Interviewer: The target is a helix-turn-helix transcriptional regulator from Planococcaceae: MKESLQALLKRKRDLLQLSQQEIADQAGITRQFYGMVECGERKPSVPVAQKLAIVLEVEWTVFFESESNLKLLINKIS

The starting nanobody, numbered sequentially along its chain, is: QVQLVESGGGLVQAEGSLRLSCLVSGDVSSLDDMGWYRQAPGKQREFVARIPRSGPLLYADSVRGRFTISKDNSKKTLYLQMGSLQPEDTAVYYCRLIDGTSYWGQGTQVTVSS

The predicted pose of the binder on its target:
Amino acid sequence: MKESLQALLKRKRDLLQLSQQEIADQAGITRQFYGMVECGERKPSVPVAQKLAIVLEVEWTVFFESESNLKLLINKIS
Amino acid sequence: QVQLVESGGGLVQAEGSLRLSCLVSGDVSSLDDMGWYRQAPGKQREFVARIPRSGPLLYADSVRGRFTISKDNSKKTLYLQMGSLQPEDTAVYYCRLIDGTSYWGQGTQVTVSS
Repeated sequence: MKESLQALLKRKRDLLQLSQQEIADQAGITRQFYGMVECGERKPSVPVAQKLAIVLEVEWTVFFESESNLKLLINKIS
Repeated sequence: QVQLVESGGGLVQAEGSLRLSCLVSGDVSSLDDMGWYRQAPGKQREFVARIPRSGPLLYADSVRGRFTISKDNSKKTLYLQMGSLQPEDTAVYYCRLIDGTSYWGQGTQVTVSS
């Protein structure tokens, strides 16, 4: 199976040599909120996800992939 | 071996402008991810601006609209155009290159008087 969101974000942060504080600063959110997003306890809003995607060089959709792919599909059909 | 040298700092009056430069020398594989940070006395170093490898430029909220980051790859130089300077912008400004690891400059002092 694929890398989890937490593993992906930690790997990207390590490759970019950014601390959680630095990512939060660049995305305009608190360090605590970023930590909760990184560990999967919180989902960001779409605008925040898009900013984090730029900061971490990921697709913004990764923040919604497991649950959000299903929700997005249901919403498009509805 | 890899060195980043900042220049262009100095004393300037509030509402003034400065342009910082950061010259990269040595063997680097990429200049694609560079940024500026600053550290005021008694505070932690904070993010100012970044040119990420891909995507739009990034700015701290406190400088958005007043500062412009840019880069000239042919000159291996990163720039920070600082406008509408205020006393709270007073800090040592550091250049950073991320290329497999982080490279930091020694910093240039910017002092904004009221």

Designer: Every structure and change in binding here is predicted, not measured.

Interviewer: The first trial is T101G/S102A in CDR3, where Thr101 and the backbone of Ser102 hydrogen-bond to target Gln17. Is predicted binding diminished?

Designer: No, it is enhanced, and this becomes the running best. Gly101 makes no steady contact, while Ala102 rests against target Gln17. Binder Tyr37 shifts its hydrogen bond from target Glu22 to Gln26 and meets Leu18, and binder Arg45 forms a salt bridge with Glu22. Some other contacts lapse, but the smaller side chains may let the framework settle better.

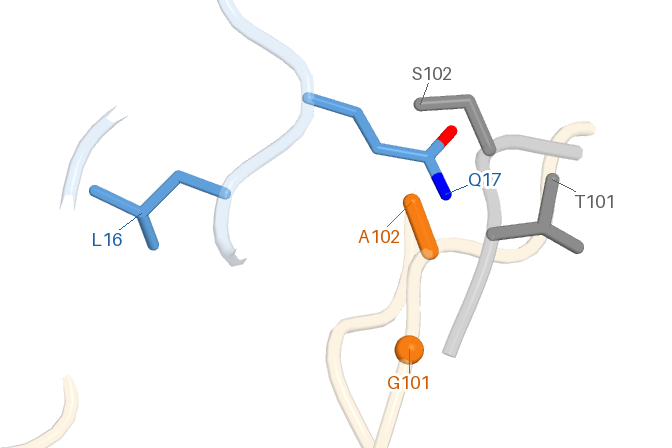
T101G/S102A beside target Leu16 and Gln17, with old side chains gray, new ones orange and target residues blue. In every panel, a dashed line is a polar contact in that particular model; only those that persist from model to model count as bonds in the text.

Interviewer: Binder Pro52 lies against target Ile54, and Ala102 against target Gln17. Does P52A/A102P leave binding intact?

Designer: No, it is predicted to impair binding severely. Pro102 keeps its contact, but Ala52 only grazes target Ile54. Binder Tyr37 loses target Leu18, and the Arg45 salt bridge goes. Undoing that framework arrangement may outweigh the polar contacts gained elsewhere.

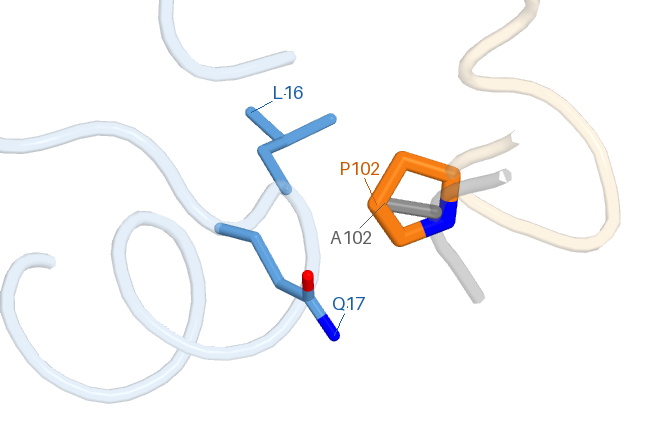
A102P beside target Leu16 and Gln17.

Interviewer: Binder Pro56 touches target Ile54, while Arg96 bonds to the target's Leu16 backbone and leans on Leu18. Gain, loss or no change from P56Y/R96K?

Designer: A predicted gain, and both swaps stay. Tyr56 still covers target Ile54, and Lys96 hydrogen-bonds to the target backbone at both Leu16 and Gln17. Binder Arg53 adds a backbone bond to target Glu57, though Pro52 loses its packing. Lysine's amine may suit those carbonyls, or tyrosine may offer a broader surface; the two aren't separated.

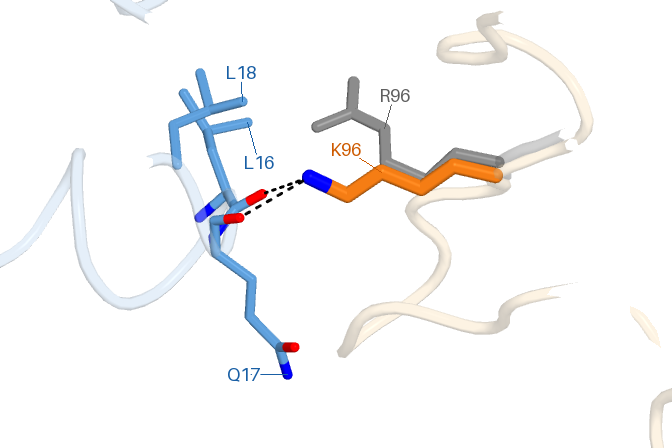
R96K with target Leu16, Gln17 and Leu18.

Interviewer: In CDR2, Arg50 bonds to the target's Gln26 and Val55 backbone and pairs with its Glu57. Binder Leu58 brushes Gln26 and Val55. Is binding diminished in the R50L/L58F variant?

Designer: Yes, greatly, in the prediction, and no reliable bound arrangement emerges. Leucine cannot supply arginine's hydrogen bonds or charge, a plausible cause, though phenylalanine may contribute.

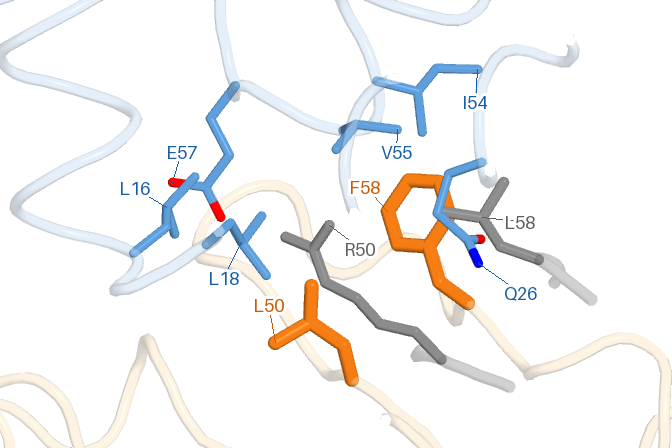
R50L/L58F with target Gln26, Val55 and Glu57.

Interviewer: Binder Val28 and Ser29, in CDR1, have no steady contacts, and Leu58 only that light one. Does V28F/S29F/L58M leave binding intact?

Designer: No, modelled binding is far worse. Met58 packs against target Gln26 and Val55, but binder Tyr37 loses target Leu18 and Arg45 loses its salt bridge. The contacts don't reveal which swap disturbs them.

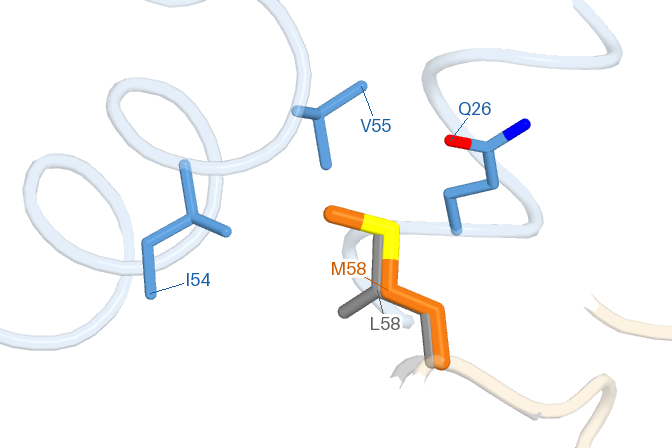
L58M with target Gln26, Ile54 and Val55.

Interviewer: Binder Tyr56 sits on target Ile54, with Leu58 skimming target Gln26 and Val55. Gain, loss or no change from Y56F/L58K?

Designer: A large predicted loss, with no dependable placement. Lysine may be unwelcome beside a hydrophobic patch and target Lys51, or the tyrosine hydroxyl may matter.

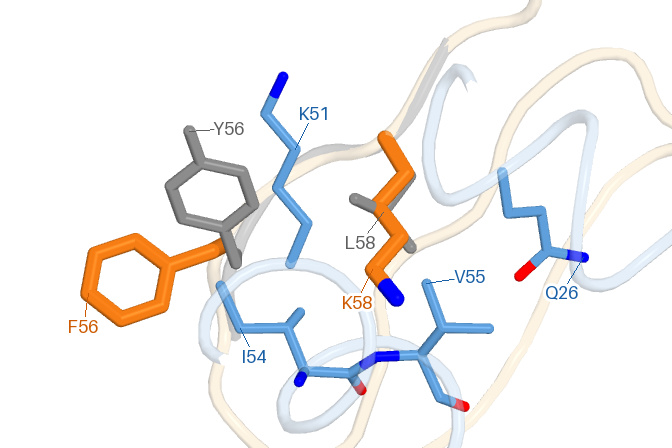
Y56F/L58K laid onto the earlier pose, with target Gln26, Lys51, Ile54 and Val55.

Interviewer: S54Y/Y56S/L58G changes those same two residues plus binder Ser54, which grazes target Ile54. Is binding diminished?

Designer: Yes, it is predicted to fall sharply, and the docking is uncertain. Shrinking positions 56 and 58 probably strips away surface that covers the target helix.

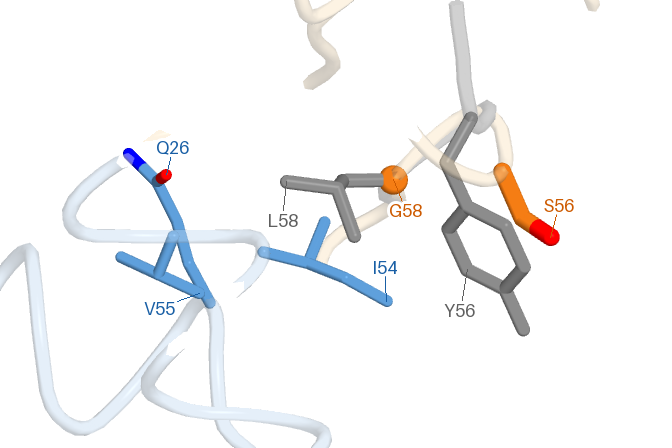
Y56S/L58G laid onto the earlier pose, with target Gln26, Ile54 and Val55.

Interviewer: Binder Arg50 holds target Gln26, Val55 and Glu57, Arg53 has its backbone bond to Glu57, and Ser54 skims target Ile54. Does R50K/R53K/S54R leave binding intact?

Designer: No, computed binding is badly impaired, with no convincing complex. Positive charge alone seems insufficient. Lysine may lack the reach and branched head that bridge several partners, although the added Arg54 could also interfere.

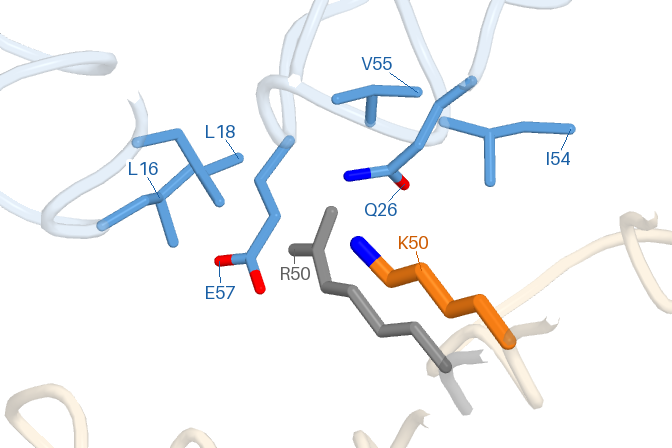
R50K with target Gln26, Val55 and Glu57.

Interviewer: Binder Val28 has no steady partner, Ser54 brushes target Ile54, and Leu58 brushes target Gln26 and Val55. Gain, loss or no change from V28F/S54G/L58M?

Designer: A predicted gain, giving a new running best. Phe28 and Gly54 make no stable contact, while Met58 presses on target Gln26. Binder Arg50 and Pro52 gain packing on target Val55 and Ile54 respectively, as both arginines release Glu57. Since V28F and L58M fared badly alongside S29F, either that swap was harmful or Gly54 helps the loop adjust.

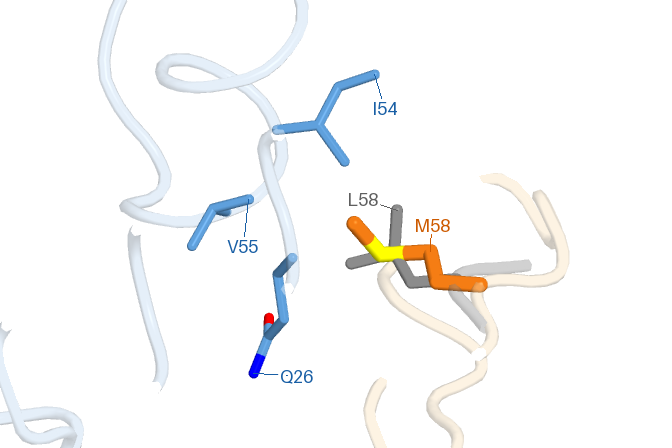
L58M beside target Gln26, Ile54 and Val55.

Interviewer: Binder Pro52 now rests on target Ile54, and Ile98, in CDR3, on target Leu16. Is binding diminished in the P52A/I98G variant?

Designer: No, predicted binding is enhanced, and both carry forward. Ala52 hardly reaches Ile54, Gly98 has no steady partner, and binder Arg50, Met58 and Lys96 each shed a contact. However, Lys96 and framework Trp104 now pack against target Leu18. Removing bulk may let them close around that leucine.

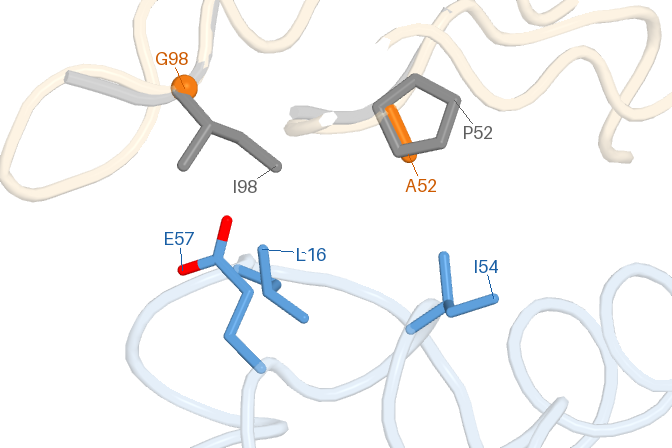
P52A/I98G with target Leu16, Ile54 and Glu57.

Interviewer: Binder Arg53 grazes target Glu57, Met58 grazes target Gln26 and Val55, and Lys96 holds the target's Leu16 backbone and Leu18. Does R53Y/M58L/K96L leave binding intact?

Designer: No, it is expected to impair binding heavily, and the binder finds no clear seat. Leucine's side chain cannot donate lysine's hydrogen bond, which is one possible cause among three swaps.

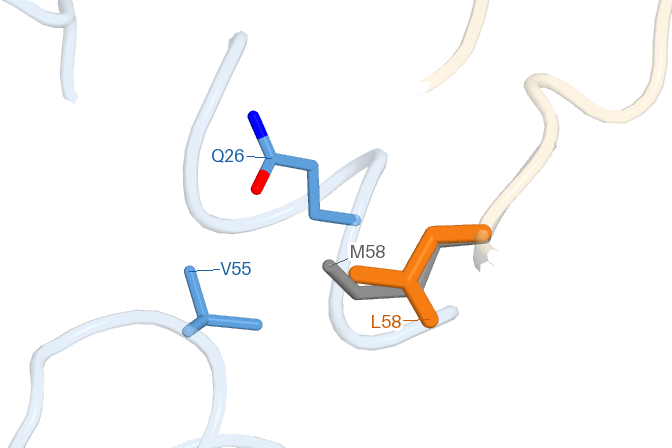
M58L laid onto the earlier pose, with target Gln26 and Val55.

Interviewer: Binder Arg50 bonds to the target's Gln26 and Val55 backbone, and Ala102 touches target Gln17. Gain, loss or no change from R50N/A102L?

Designer: A large computed loss, without a trustworthy pose. Asparagine is probably too short to span arginine's partners, and leucine may crowd the target loop.

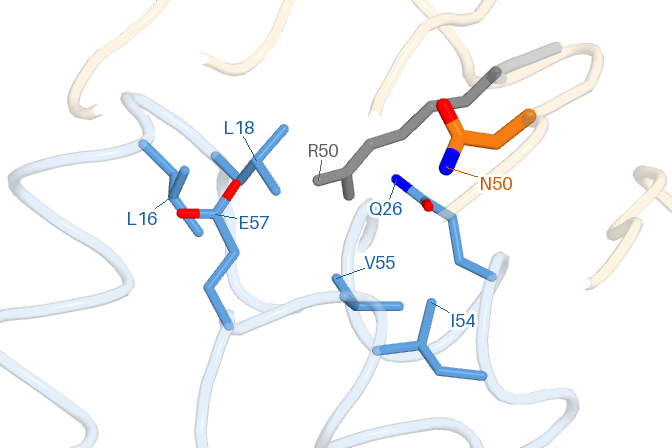
R50N with target Gln26, Val55 and Glu57.

Interviewer: R50H/G101L replaces the same bridging arginine and binder Gly101, which just reaches target Leu15. Is binding diminished?

Designer: Yes, predicted binding drops steeply, leaving the placement unresolved. Histidine is shorter than arginine and usually neutral, so the bridge may break. Leucine could also restrict CDR3.

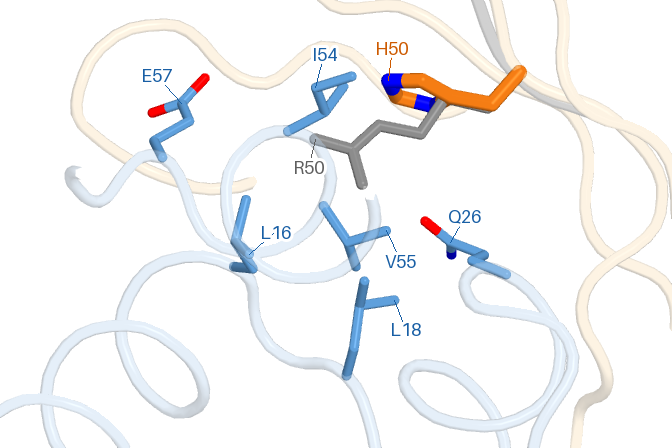
R50H laid onto the earlier pose, with target Gln26, Val55 and Glu57.

Interviewer: Binder Arg50 bridges target Gln26 and Val55, Tyr56 covers target Ile54, and Lys96 holds target Leu16 and Leu18. Does R50K/Y56W/K96S leave binding intact?

Designer: No, the prediction is far worse, with no settled complex. Three contact points change together, and the shorter side chains at 50 and 96 may miss the target backbone.

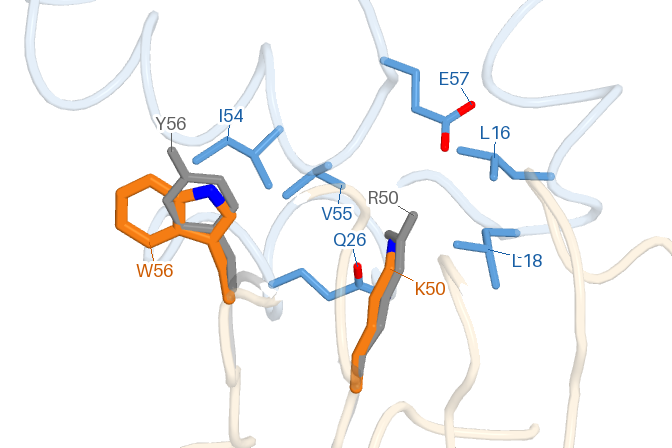
R50K/Y56W laid onto the earlier pose, with target Gln26, Ile54 and Val55.

Interviewer: Asp33, in CDR1, sits near the similarly charged target Glu57, which binder Arg53 lightly touches. Gain, loss or no change from D33S/R53N?

Designer: A large predicted loss, with no reliable docking. Relieving repulsion ought to help, so the contacts don't explain this. Perhaps Asp33 supports the binder's loops, or Arg53's charge matters at a distance.

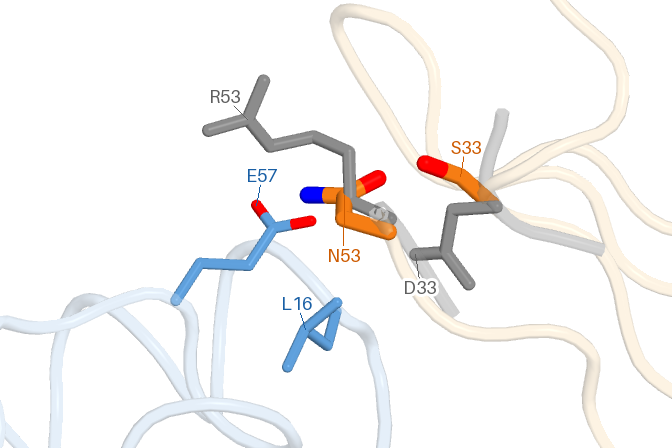
D33S/R53N laid onto the earlier pose, with target Leu16 and Glu57.

Interviewer: Binder Ala52 skims target Ile54, Tyr56 packs against it, and Arg53 borders target Glu57. Is binding diminished in the A52M/R53E/Y56R variant?

Designer: Yes, severely as modelled, and the pose is uncertain. Glu53 may repel target Glu57, while arginine may cover the hydrophobic Ile54 less well than a ring does.

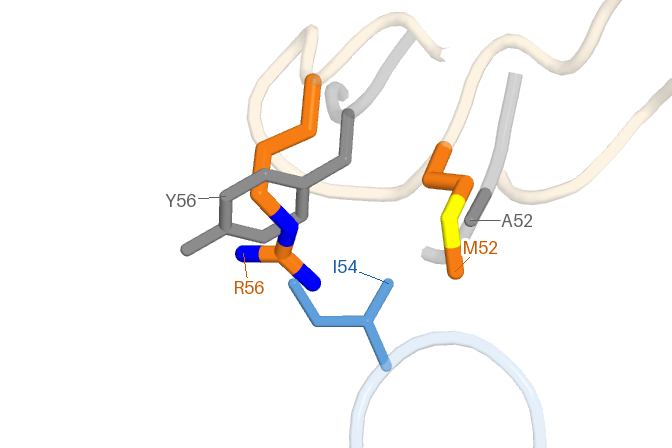
A52M/Y56R beside target Ile54.

Interviewer: Binder Ala52 and Gly101 only brush target Ile54 and Leu15, respectively. Does A52G/G101N leave binding intact?

Designer: No, predicted binding suffers greatly, and no firm arrangement appears. Such faint contacts hardly account for that. Glycine might loosen CDR2, or asparagine might reshape CDR3.

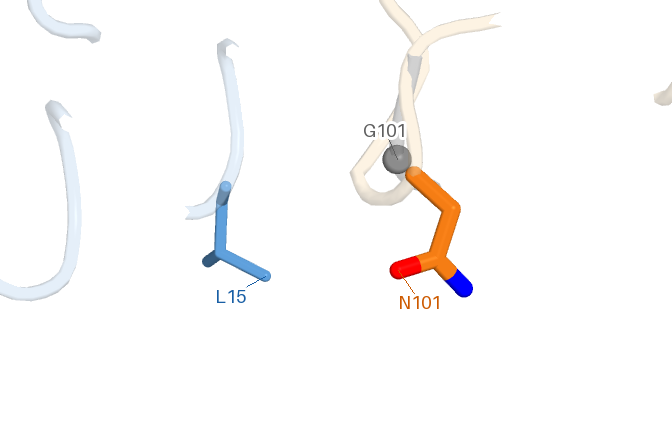
G101N laid onto the earlier pose, with target Leu15.

Interviewer: Binder Arg50 still links target Gln26 and Val55, with Gly101 near target Leu15. Gain, loss or no change from R50G/G101M?

Designer: A large predicted loss, with no credible placement. Glycine removes the bridging side chain entirely. Every replacement of Arg50 so far fares badly, suggesting it matters, though each comes with other swaps.

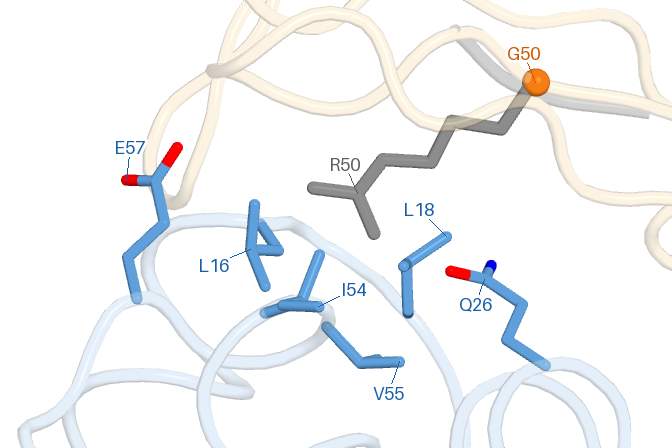
R50G laid onto the earlier pose, with target Gln26, Val55 and Glu57.

Interviewer: Binder Asp33 faces target Glu57, and Lys96 engages the target's Leu16 backbone and Leu18. Is binding diminished in the D33N/K96R variant?

Designer: Yes, computed binding is much diminished. Yet Asn33 hydrogen-bonds to Glu57, Arg96 keeps lysine's contacts, and packing grows elsewhere. Binder Arg50 does lose its bond to the target's Val55 backbone, so Asp33 may help position it, but neither swap is isolated.

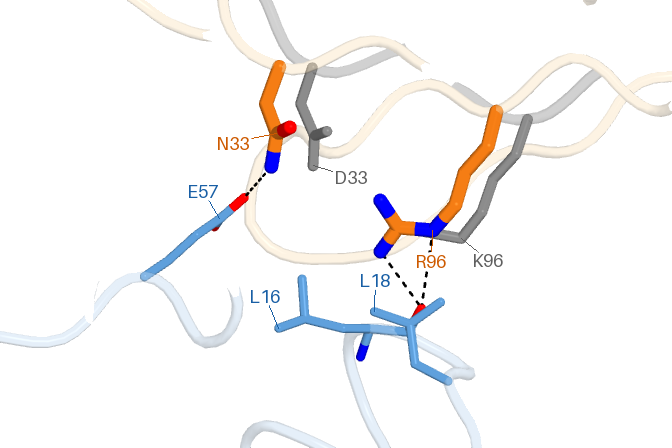
D33N/K96R with target Leu16, Leu18 and Glu57.

Interviewer: Which design is best overall?

Designer: The one carrying V28F/P52A/S54G/P56Y/L58M/R96K/I98G/T101G/S102A, predicted to bind far better than the start, with a confidently modelled interface: QVQLVESGGGLVQAEGSLRLSCLVSGDFSSLDDMGWYRQAPGKQREFVARIARGGYLMYADSVRGRFTISKDNSKKTLYLQMGSLQPEDTAVYYCKLGDGGAYWGQGTQVTVSS

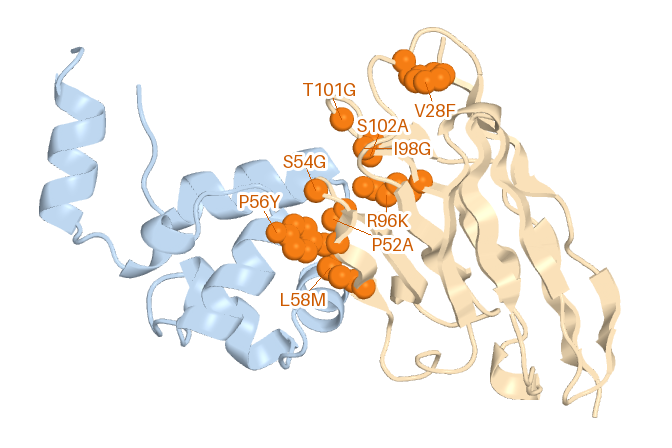
The final complex, with the target pale blue, the binder pale orange and side chains that differ from the start as orange spheres.

Interviewer: What does this target want from a binder?

Designer: The predictions favor long hydrogen-bond donors that reach its backbone: Arg50 for target Val55, also bonding to Gln26, and Lys96 for target Leu16. They favor aromatic cover, with Tyr56 on target Ile54, Tyr37 and Trp104 around target Leu18, and Phe47 over target Asp25 and Gln26. Binder Arg45 complements target Glu22, though these framework roles rest on modelled contacts alone.

Small residues at binder positions 52, 54, 98, 101 and 102 seem to give the main contacts room, with the caution that these swaps all come in groups. The predictions disfavor combinations that replace Arg50, Lys96 or even the seemingly repulsive Asp33, put positive charge at 56 or 58, or add bulk at 101 and 102.